The target is a Tat pathway signal sequence domain protein from Alphaproteobacteria.

Target sequence: MRRRTALIGLALGGAALSMPRLVLAKTPEVYANSNNQLFNEGFDPVGYFTDGATVRGDASIATTYRGAIINFASESNRDTFLADPDTYFPRYGGYCAFAMAHNAIAPTVPEAWTIHTDGRLYLNFSLGVRDEWRKDPDGYIALADPNWPGILDR

Starting minibinder sequence: SVEEIFQMILEKIKEGNLTSEEIQDLIYEGLGIEKHDEDLSEEQEKELTELYFKVLEAIQAMQ

Predicted complex (target, then binder):
Amino acid sequence: MRRRTALIGLALGGAALSMPRLVLAKTPEVYANSNNQLFNEGFDPVGYFTDGATVRGDASIATTYRGAIINFASESNRDTFLADPDTYFPRYGGYCAFAMAHNAIAPTVPEAWTIHTDGRLYLNFSLGVRDEWRKDPDGYIALADPNWPGILDR
Amino acid sequence: SVEEIFQMILEKIKEGNLTSEEIQDLIYEGLGIEKHDEDLSEEQEKELTELYFKVLEAIQAMQ
């Protein structure tokens, strides 16, 4: 009698090839393009603080941060980020702060940004969602904080 | 309509293996608008926001 491998990998003990498998896709700690791992579509996260606007980064001025590639508009911005990543990286891994308040993971766009009075950067799914979030930022932050980062383990 | 687009997106979400990025792409594609278009009409913004909330609520219900 020949048993099919029913175990994980190659050991004897067999495999349950005929069994349905639940495939769980782990949510990355940092929101980035799934094909090239580029954070924030290549826009510089420090640029929001220095310029008050979206600032496109330069791929030759980059760092890897928690599995994502961050492009910076200058070496000065990269040095600023590396000295204090927690301040300059958007809260909630760069996922939508409004969705996080609703215990959900959603992507963001670079133009839907806010630097709140707490000194932190928040991103949203769209300009319209940002406008909704801005109606009560402290309230949404209070709802989002307990969900993060535990939501990543769901 | 927004409801028809939502039902199509919901069916794909239930099939599994969609990233947040892929769900975002489905929302914009379904509405026929560009992701970074900052000049959306009032009606387009309402539809985008409505569809987003429907999808968000559905994702919450499946968690």
């Amino acid at each position: 009698m020949r048993r099919r491998t029913a175990l994980i990998g190659l050991a004897l003990g067999g495999a349950a090839l005929s069994m349905p498998r639940l495939v769980l896709a782990k949510t990355p700690e940092v929101y980035a393009n799934s094909n090239n791992q580029l954070f924030n579509e290549g826009f510089d996260p420090v640029g929001y603080f220095t310029d008050g606007a979206t600032v496109r980064g330069d791929a030759s001025i980059a760092t890897t941060y928690r599995g994502a590639i961050i492009n910076f508009a200058s070496e000065s911005n990269r040095d600023t980020f590396l000295a204090d990543p927690d301040t300059y990286f958007p809260r909630y891994g760069g996922y939508c702060a409004f969705a996080m308040a609703h215990n959900a993971i959603a992507p963001t766009v670079p133009e839907a940004w806010t630097i709140h009075t707490d000194g932190r950067l928040y991103l949203n799914f769209s300009l319209g969602v940002r406008d909704e979030w801005r109606k009560d930022p402290d309230g949404y932050i209070a709802l989002a904080d307990p969900n993060w980062p535990g939501i990543l383990d769901r | 309509s927004v409801e028809e687009i939502f039902q199509m997106i919901l069916e794909k979400i239930k099939e599994g293996n969609l990233t947040s990025e892929e769900i975002q792409d489905l929302i914009y594609e379904g509405l026929g608008i560009e992701k970074h278009d900052e000049d959306l009409s009032e009606e387009q913004e309402k539809e985008l926001t409505e569809l987003y909330f429907k999808v968000l609520e559905a994702i919450q219900a499946m968690q």

All structures and changes in binding described here are predictions, not measurements.

The first variant, E38Q, leaves predicted affinity essentially unchanged. Binder Glu38 lies in a loop and has no stable contact with the target. In a shifted pose, the neutral Gln38 rests against target Glu111 and Leu127. Binder Ile13 and Gln60 also reach target Leu22 and Ala104, respectively, while binder Leu56 leaves target Phe98 and His102. These gains and losses may cancel, and the starting design remains the baseline.

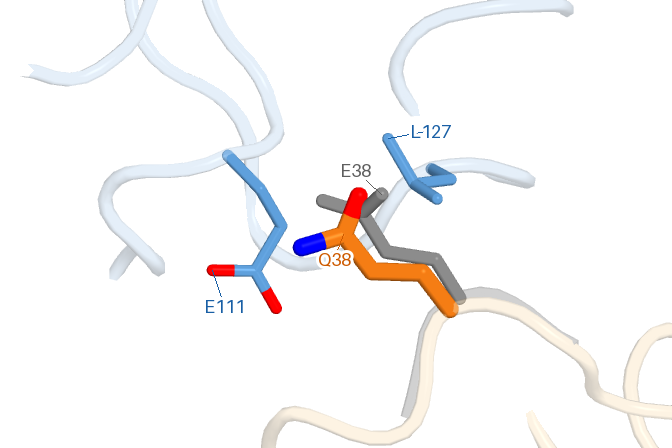
E38Q near target Glu111 and Leu127, with the old binder overlaid on the new pose, the old side chain gray, the new one orange and target residues blue. Dashes in these pictures mark polar contacts in a single prediction; a bond that most other predictions lack is treated as absent in the text.

With I59M, in binder helix 3, predicted affinity stays about the same. Ile59 only grazes target Ala104, and the longer, more flexible methionine only grazes target Ile105. Neither side chain appears to bury enough surface to matter, and the edit is not kept.

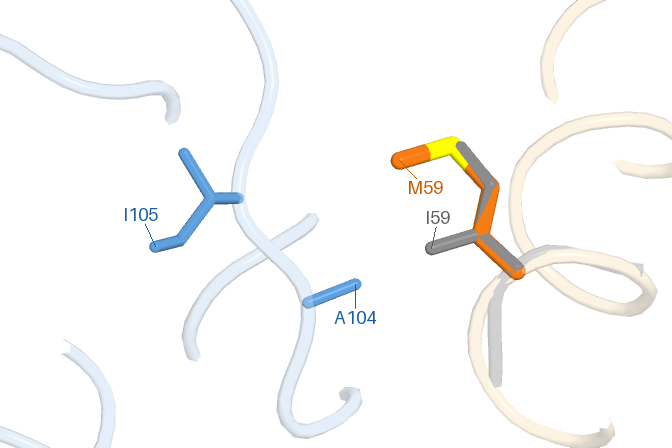
I59M beside target Ala104 and Ile105.

E21S, in helix 2, decreases predicted affinity. Binder Glu21 forms hydrogen bonds with the backbone and side chain of target Ser34. Serine is shorter and uncharged, so it may be unable to span that gap, although the variant cannot be placed reliably enough to confirm this. Glu21 is retained.

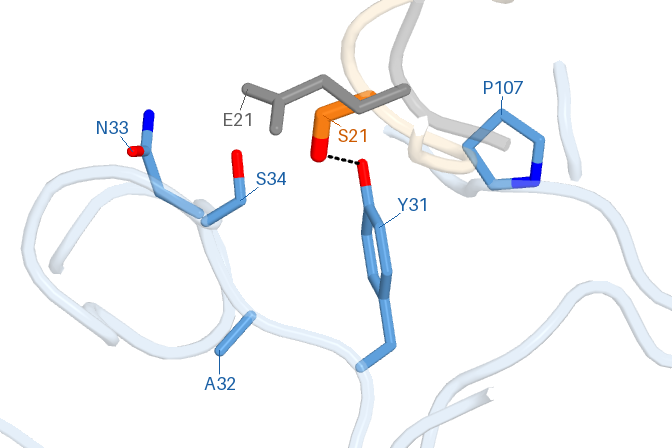
E21S with target Tyr31, Ala32, Asn33, Ser34 and Pro107.

S20I, at the adjacent position in helix 2, increases predicted affinity. Binder Ser20 touches target Ala106 and Pro107. Isoleucine keeps these contacts and extends to target Tyr31, Tyr95 and Ile105. Together these loop residues present a largely nonpolar patch, which a branched hydrocarbon side chain probably covers better than a small polar one. This variant becomes the baseline.

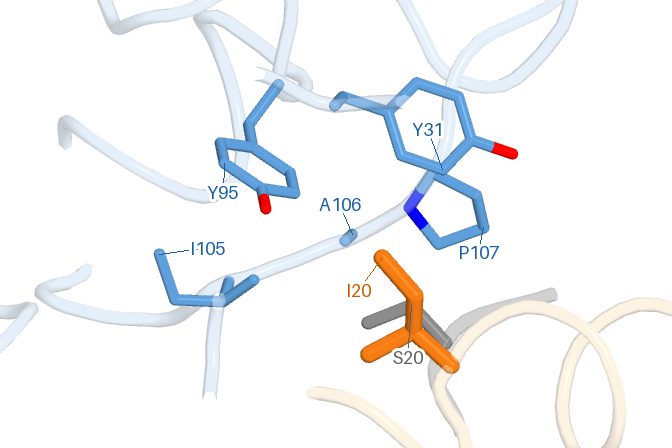
S20I among target Tyr31, Tyr95, Ile105, Ala106 and Pro107.

When I20V is applied to the new baseline, predicted affinity decreases. Valine is branched like isoleucine but has one carbon fewer. It still meets target Tyr31, Ile105 and Pro107, but no longer Tyr95 or Ala106, and binder Glu21 loses contact with target Asn33. Nonpolar character alone thus seems insufficient without the length to fill the patch. Ile20 stays.

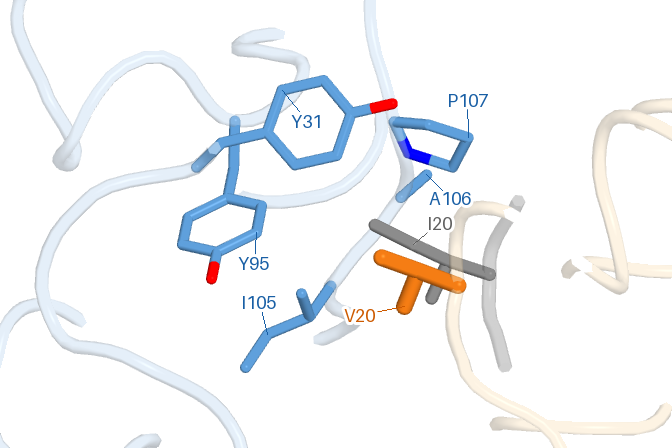
I20V with target Tyr31, Tyr95 and Ile105 to Pro107.

The I20T variant shows a decrease in predicted affinity. Threonine resembles valine in shape, with a hydroxyl in place of one methyl group. Of the target patch covered by binder Ile20, it touches only Ile105. Shorter reach and added polarity are both plausible causes, and the baseline keeps isoleucine.

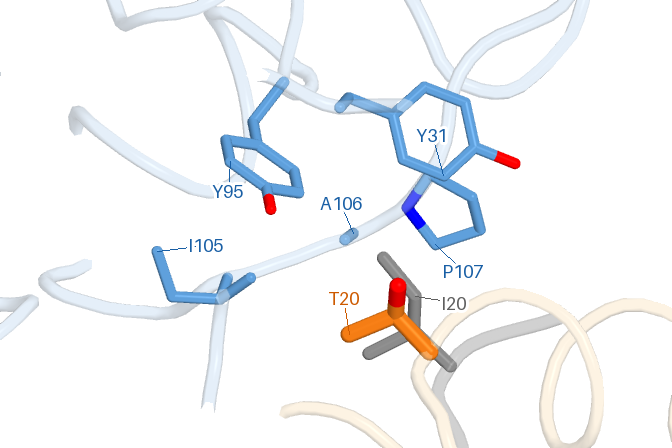
I20T alongside target Tyr31, Tyr95, Ile105, Ala106 and Pro107.

M62L, near the end of helix 3, has no appreciable effect on predicted affinity. Binder Met62 makes no persistent target contact, and leucine merely brushes target Leu22. Exchanging one nonpolar side chain for another at such a peripheral site apparently matters little. The edit is not carried forward.

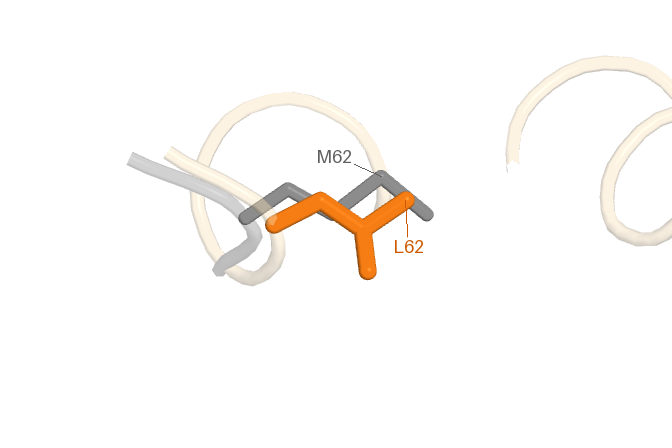
M62L with the old binder overlaid on the new pose and no target residue near enough to draw.

With the loop edit E38H, predicted affinity decreases. In the current baseline, binder Glu38 lies against target Glu111 and Leu127, despite the like charge of Glu111. Histidine keeps only the Glu111 contact. Elsewhere, binder Glu45 loses its hydrogen bond to the backbone of target Gly128, while binder Leu18 gains a backbone hydrogen bond with target Ala25. The losses around target Leu127 and Gly128 may outweigh any relief of charge repulsion. Glu38 is retained.

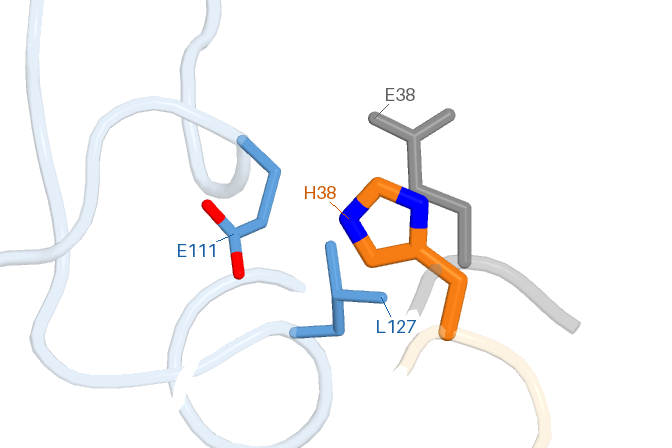
E38H next to target Glu111 and Leu127.

Q24K, in helix 2, brings a decrease in predicted affinity. Binder Gln24 sits against target Pro107 and Phe125. Lysine preserves this packing and adds a salt bridge with target Glu41 and hydrogen bonds to target Tyr31 and the Thr108 backbone. Binder His36 and Leu48 also gain contacts with target Pro110 and Ser126, respectively.

However, binder Lys35 loses its own salt bridge with target Glu41, binder Glu21 loses its bond to the side chain of target Ser34, and binder Tyr52 leaves target Ala106. The new lysine may largely displace existing interactions while paying to shed water from its charge. The edit is discarded.

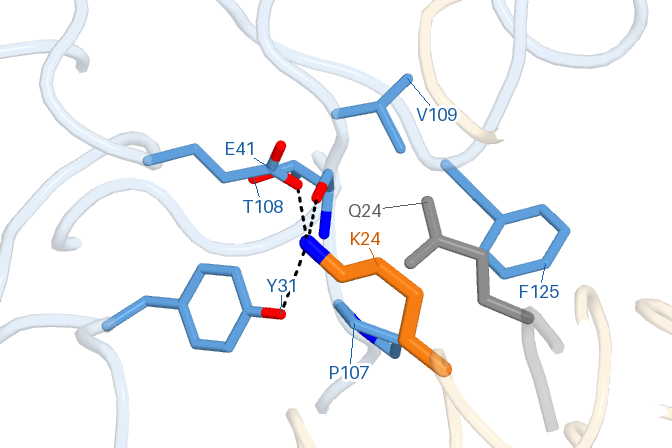
Q24K with target Tyr31, Glu41, Pro107, Thr108, Val109 and Phe125.

For F53E, in helix 3, predicted affinity is about level with the baseline. Glutamate touches target Phe98, as binder Phe53 does, but places a negative charge near target Glu132. Binder Tyr52 gains contact with target Cys96, while binder Glu21 loses its packing against target Asn33 and its hydrogen bonds to Ser34. The contacts do not readily explain why this is tolerated. The baseline keeps Phe53.

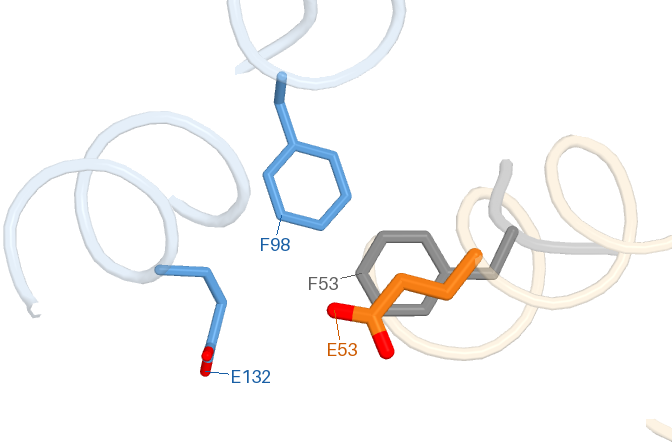
F53E beside target Phe98 and Glu132.

G16M, in the loop before helix 2, leaves predicted affinity much as it was. Binder Gly16 makes only glancing contact with target Val23, and methionine does likewise with target Arg21, so the added side chain seems to find no pocket. Binder Glu21 loses its contact with target Asn33 and its bond to the Ser34 side chain at no evident cost. The edit is not adopted.

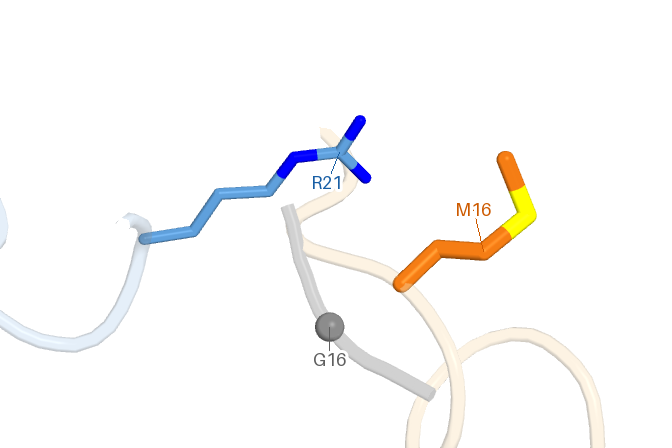
G16M near target Arg21, with the old binder superposed on the new pose.

With Y52H, in helix 3, predicted affinity decreases. Binder Tyr52 occupies a hydrophobic site formed by target Phe98, Ala106, Phe125 and Val129, of which histidine touches only Phe125 and Val129. Binder Ile20 also loses target Ala106, and binder Leu56 loses target Phe98. The smaller, more polar ring probably suits this site poorly and loosens the packing around it. The baseline is unchanged.

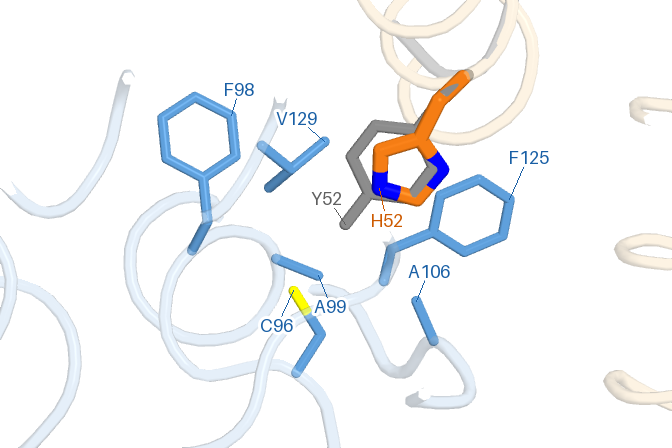
Y52H among target Cys96, Phe98, Ala99, Ala106, Phe125 and Val129.

E21V produces a large decrease in predicted affinity. In the baseline, binder Glu21 lies along target Tyr31 and Asn33 and hydrogen bonds to Ser34. The valine side chain cannot form such bonds and is less favorable in a helix. As with serine, the modelled pose is uncertain, so a need for a long polar side chain is only an inference. The Ser34 bonds are unlikely to be the whole explanation, since F53E loses them without a net penalty. Glu21 stays.

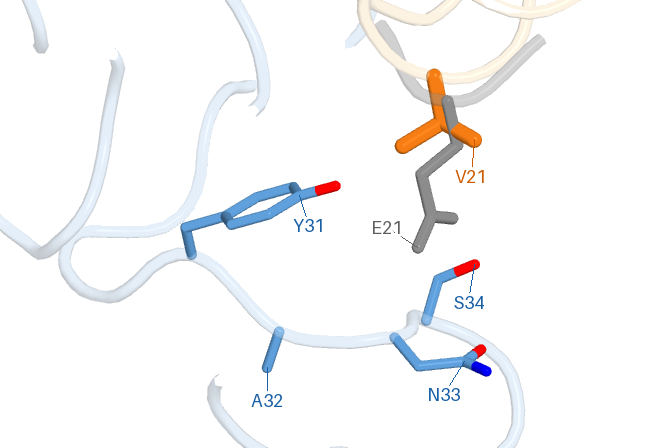
E21V with target Tyr31, Ala32, Asn33 and Ser34.

E38D, which shortens the loop side chain by one carbon, decreases predicted affinity. Aspartate keeps the charge of binder Glu38 but loses its packing against target Glu111 and Leu127 and finds no lasting alternative. Because glutamine is tolerated in the starting design, whereas histidine and aspartate are unfavorable here, length and flexibility may matter more than charge. The edit is dropped.

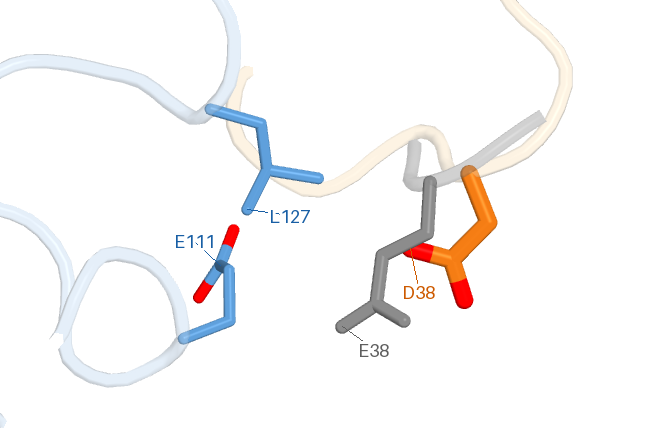
E38D beside target Glu111 and Leu127.

With Y52F, predicted affinity increases greatly. The edit removes only the hydroxyl of binder Tyr52. The ring still contacts target Ala106, Phe125 and Val129, though no longer Phe98. The pose shifts, with binder Glu45 settling against target Gly128 and binder Glu21 leaving target Asn33. These contacts alone do not account for the size of the gain. One possibility is that the hydroxyl is costly to bury in this hydrophobic site, and that its removal lets the binder seat more favorably. This variant, carrying S20I/Y52F, becomes the baseline.

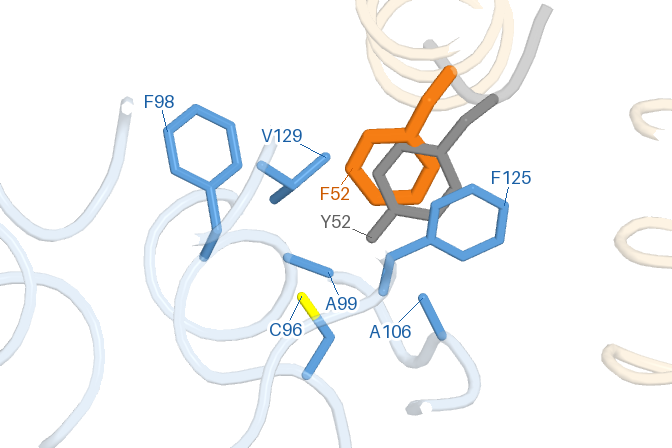
Y52F with target Cys96, Phe98, Ala99, Ala106, Phe125 and Val129.

F52W sharply decreases predicted affinity. Like binder Phe52, tryptophan touches target Ala106, Phe125 and Val129, but the pose moves. Binder Phe53 loses contact with target Glu132, and binder Gln60 gains contact with target Ala104. With the partners at position 52 unchanged, the cause may be poor accommodation of the larger ring or its polar NH group. That reading agrees with the histidine and tyrosine results, as both rings also carry polar groups. Phe52 is retained.

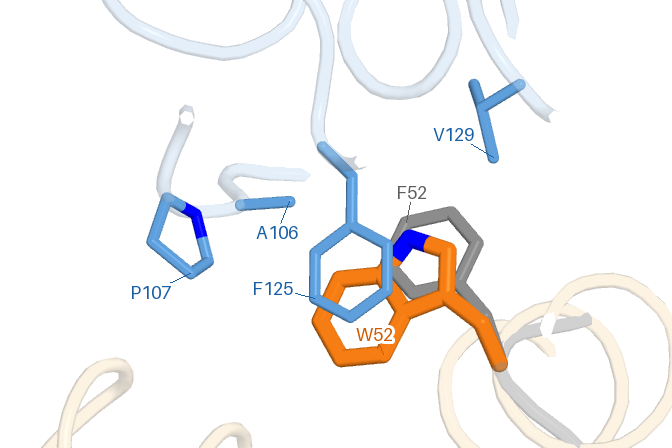
F52W with target Ala106, Pro107, Phe125 and Val129, the old binder overlaid on the new pose.

Q60N, in helix 3, makes little difference to predicted affinity. Binder Gln60 rests against target His102 and hydrogen bonds to its backbone. The shorter asparagine keeps the bond but not the packing, and binder Gln63 gains a hydrogen bond to target Arg154. Either amide appears adequate, and the baseline keeps Gln60.

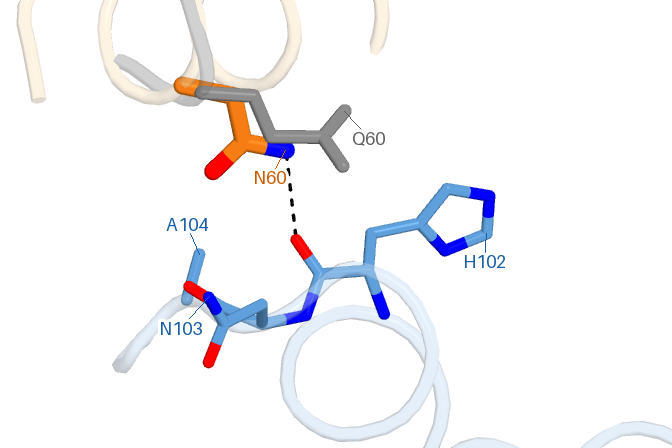
Q60N near target His102, Asn103 and Ala104.

With K14R, in helix 1, predicted affinity holds roughly steady. Neither lysine nor arginine engages the target consistently from this binder position, and both are positively charged, so the interface probably changes little. The edit is not kept.

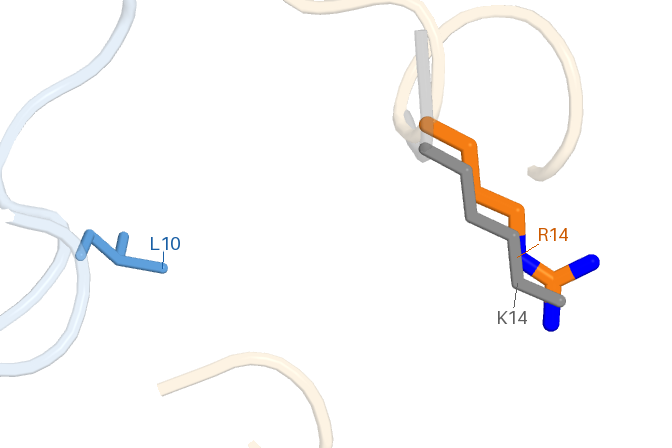
K14R shown with target Leu10.

The best design overall is S20I/Y52F, with a confidently modelled interface and a large increase in predicted affinity over the starting design.

Final sequence: SVEEIFQMILEKIKEGNLTIEEIQDLIYEGLGIEKHDEDLSEEQEKELTELFFKVLEAIQAMQ

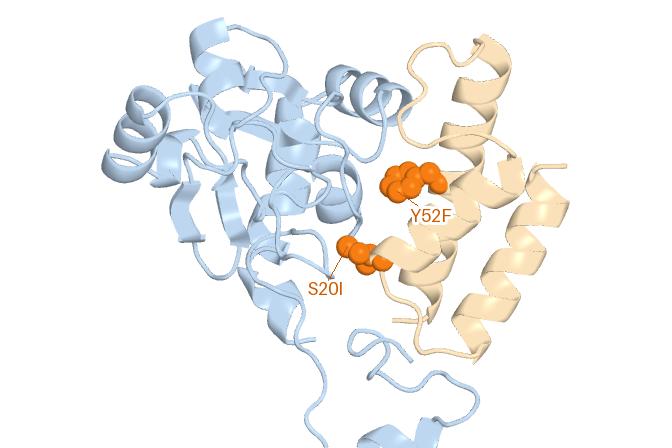
The final complex, with the target pale blue, the binder pale orange and side chains that differ from the start as orange spheres.

The predictions favor a binder that meets this target's hydrophobic surface with nonpolar side chains of closely matched size. At binder position 20, isoleucine covers target Tyr31, Tyr95, Ile105, Ala106 and Pro107, whereas serine, threonine and valine cover less and give lower predicted affinity. At position 52, facing target Ala106, Phe125 and Val129, phenylalanine is preferred to tyrosine, histidine and tryptophan. Binder Ile27 and Leu48 extend the packing over target Phe125, and binder Leu56 covers target Phe98, Ala99 and His102, although no variant tests these positions.

Around this core, the predictions favor long polar side chains. Glutamate is preferred at binder position 21, beside target Ser34. At position 38, near target Glu111, glutamate or possibly glutamine is suitable. At position 24, against target Pro107 and Phe125, glutamine is preferred to lysine. The unedited binder residues Lys35 and His36 already engage target Glu41, and binder Glu45 bonds to the backbone of target Gly128.

The changes to avoid, by these predictions, are short side chains at binder positions 20 and 21, a polar or oversized ring at 52, lysine at 24, and histidine or aspartate at 38. The edits tried at positions 14, 16, 53, 59, 60 and 62 are tolerated but offer no predicted gain.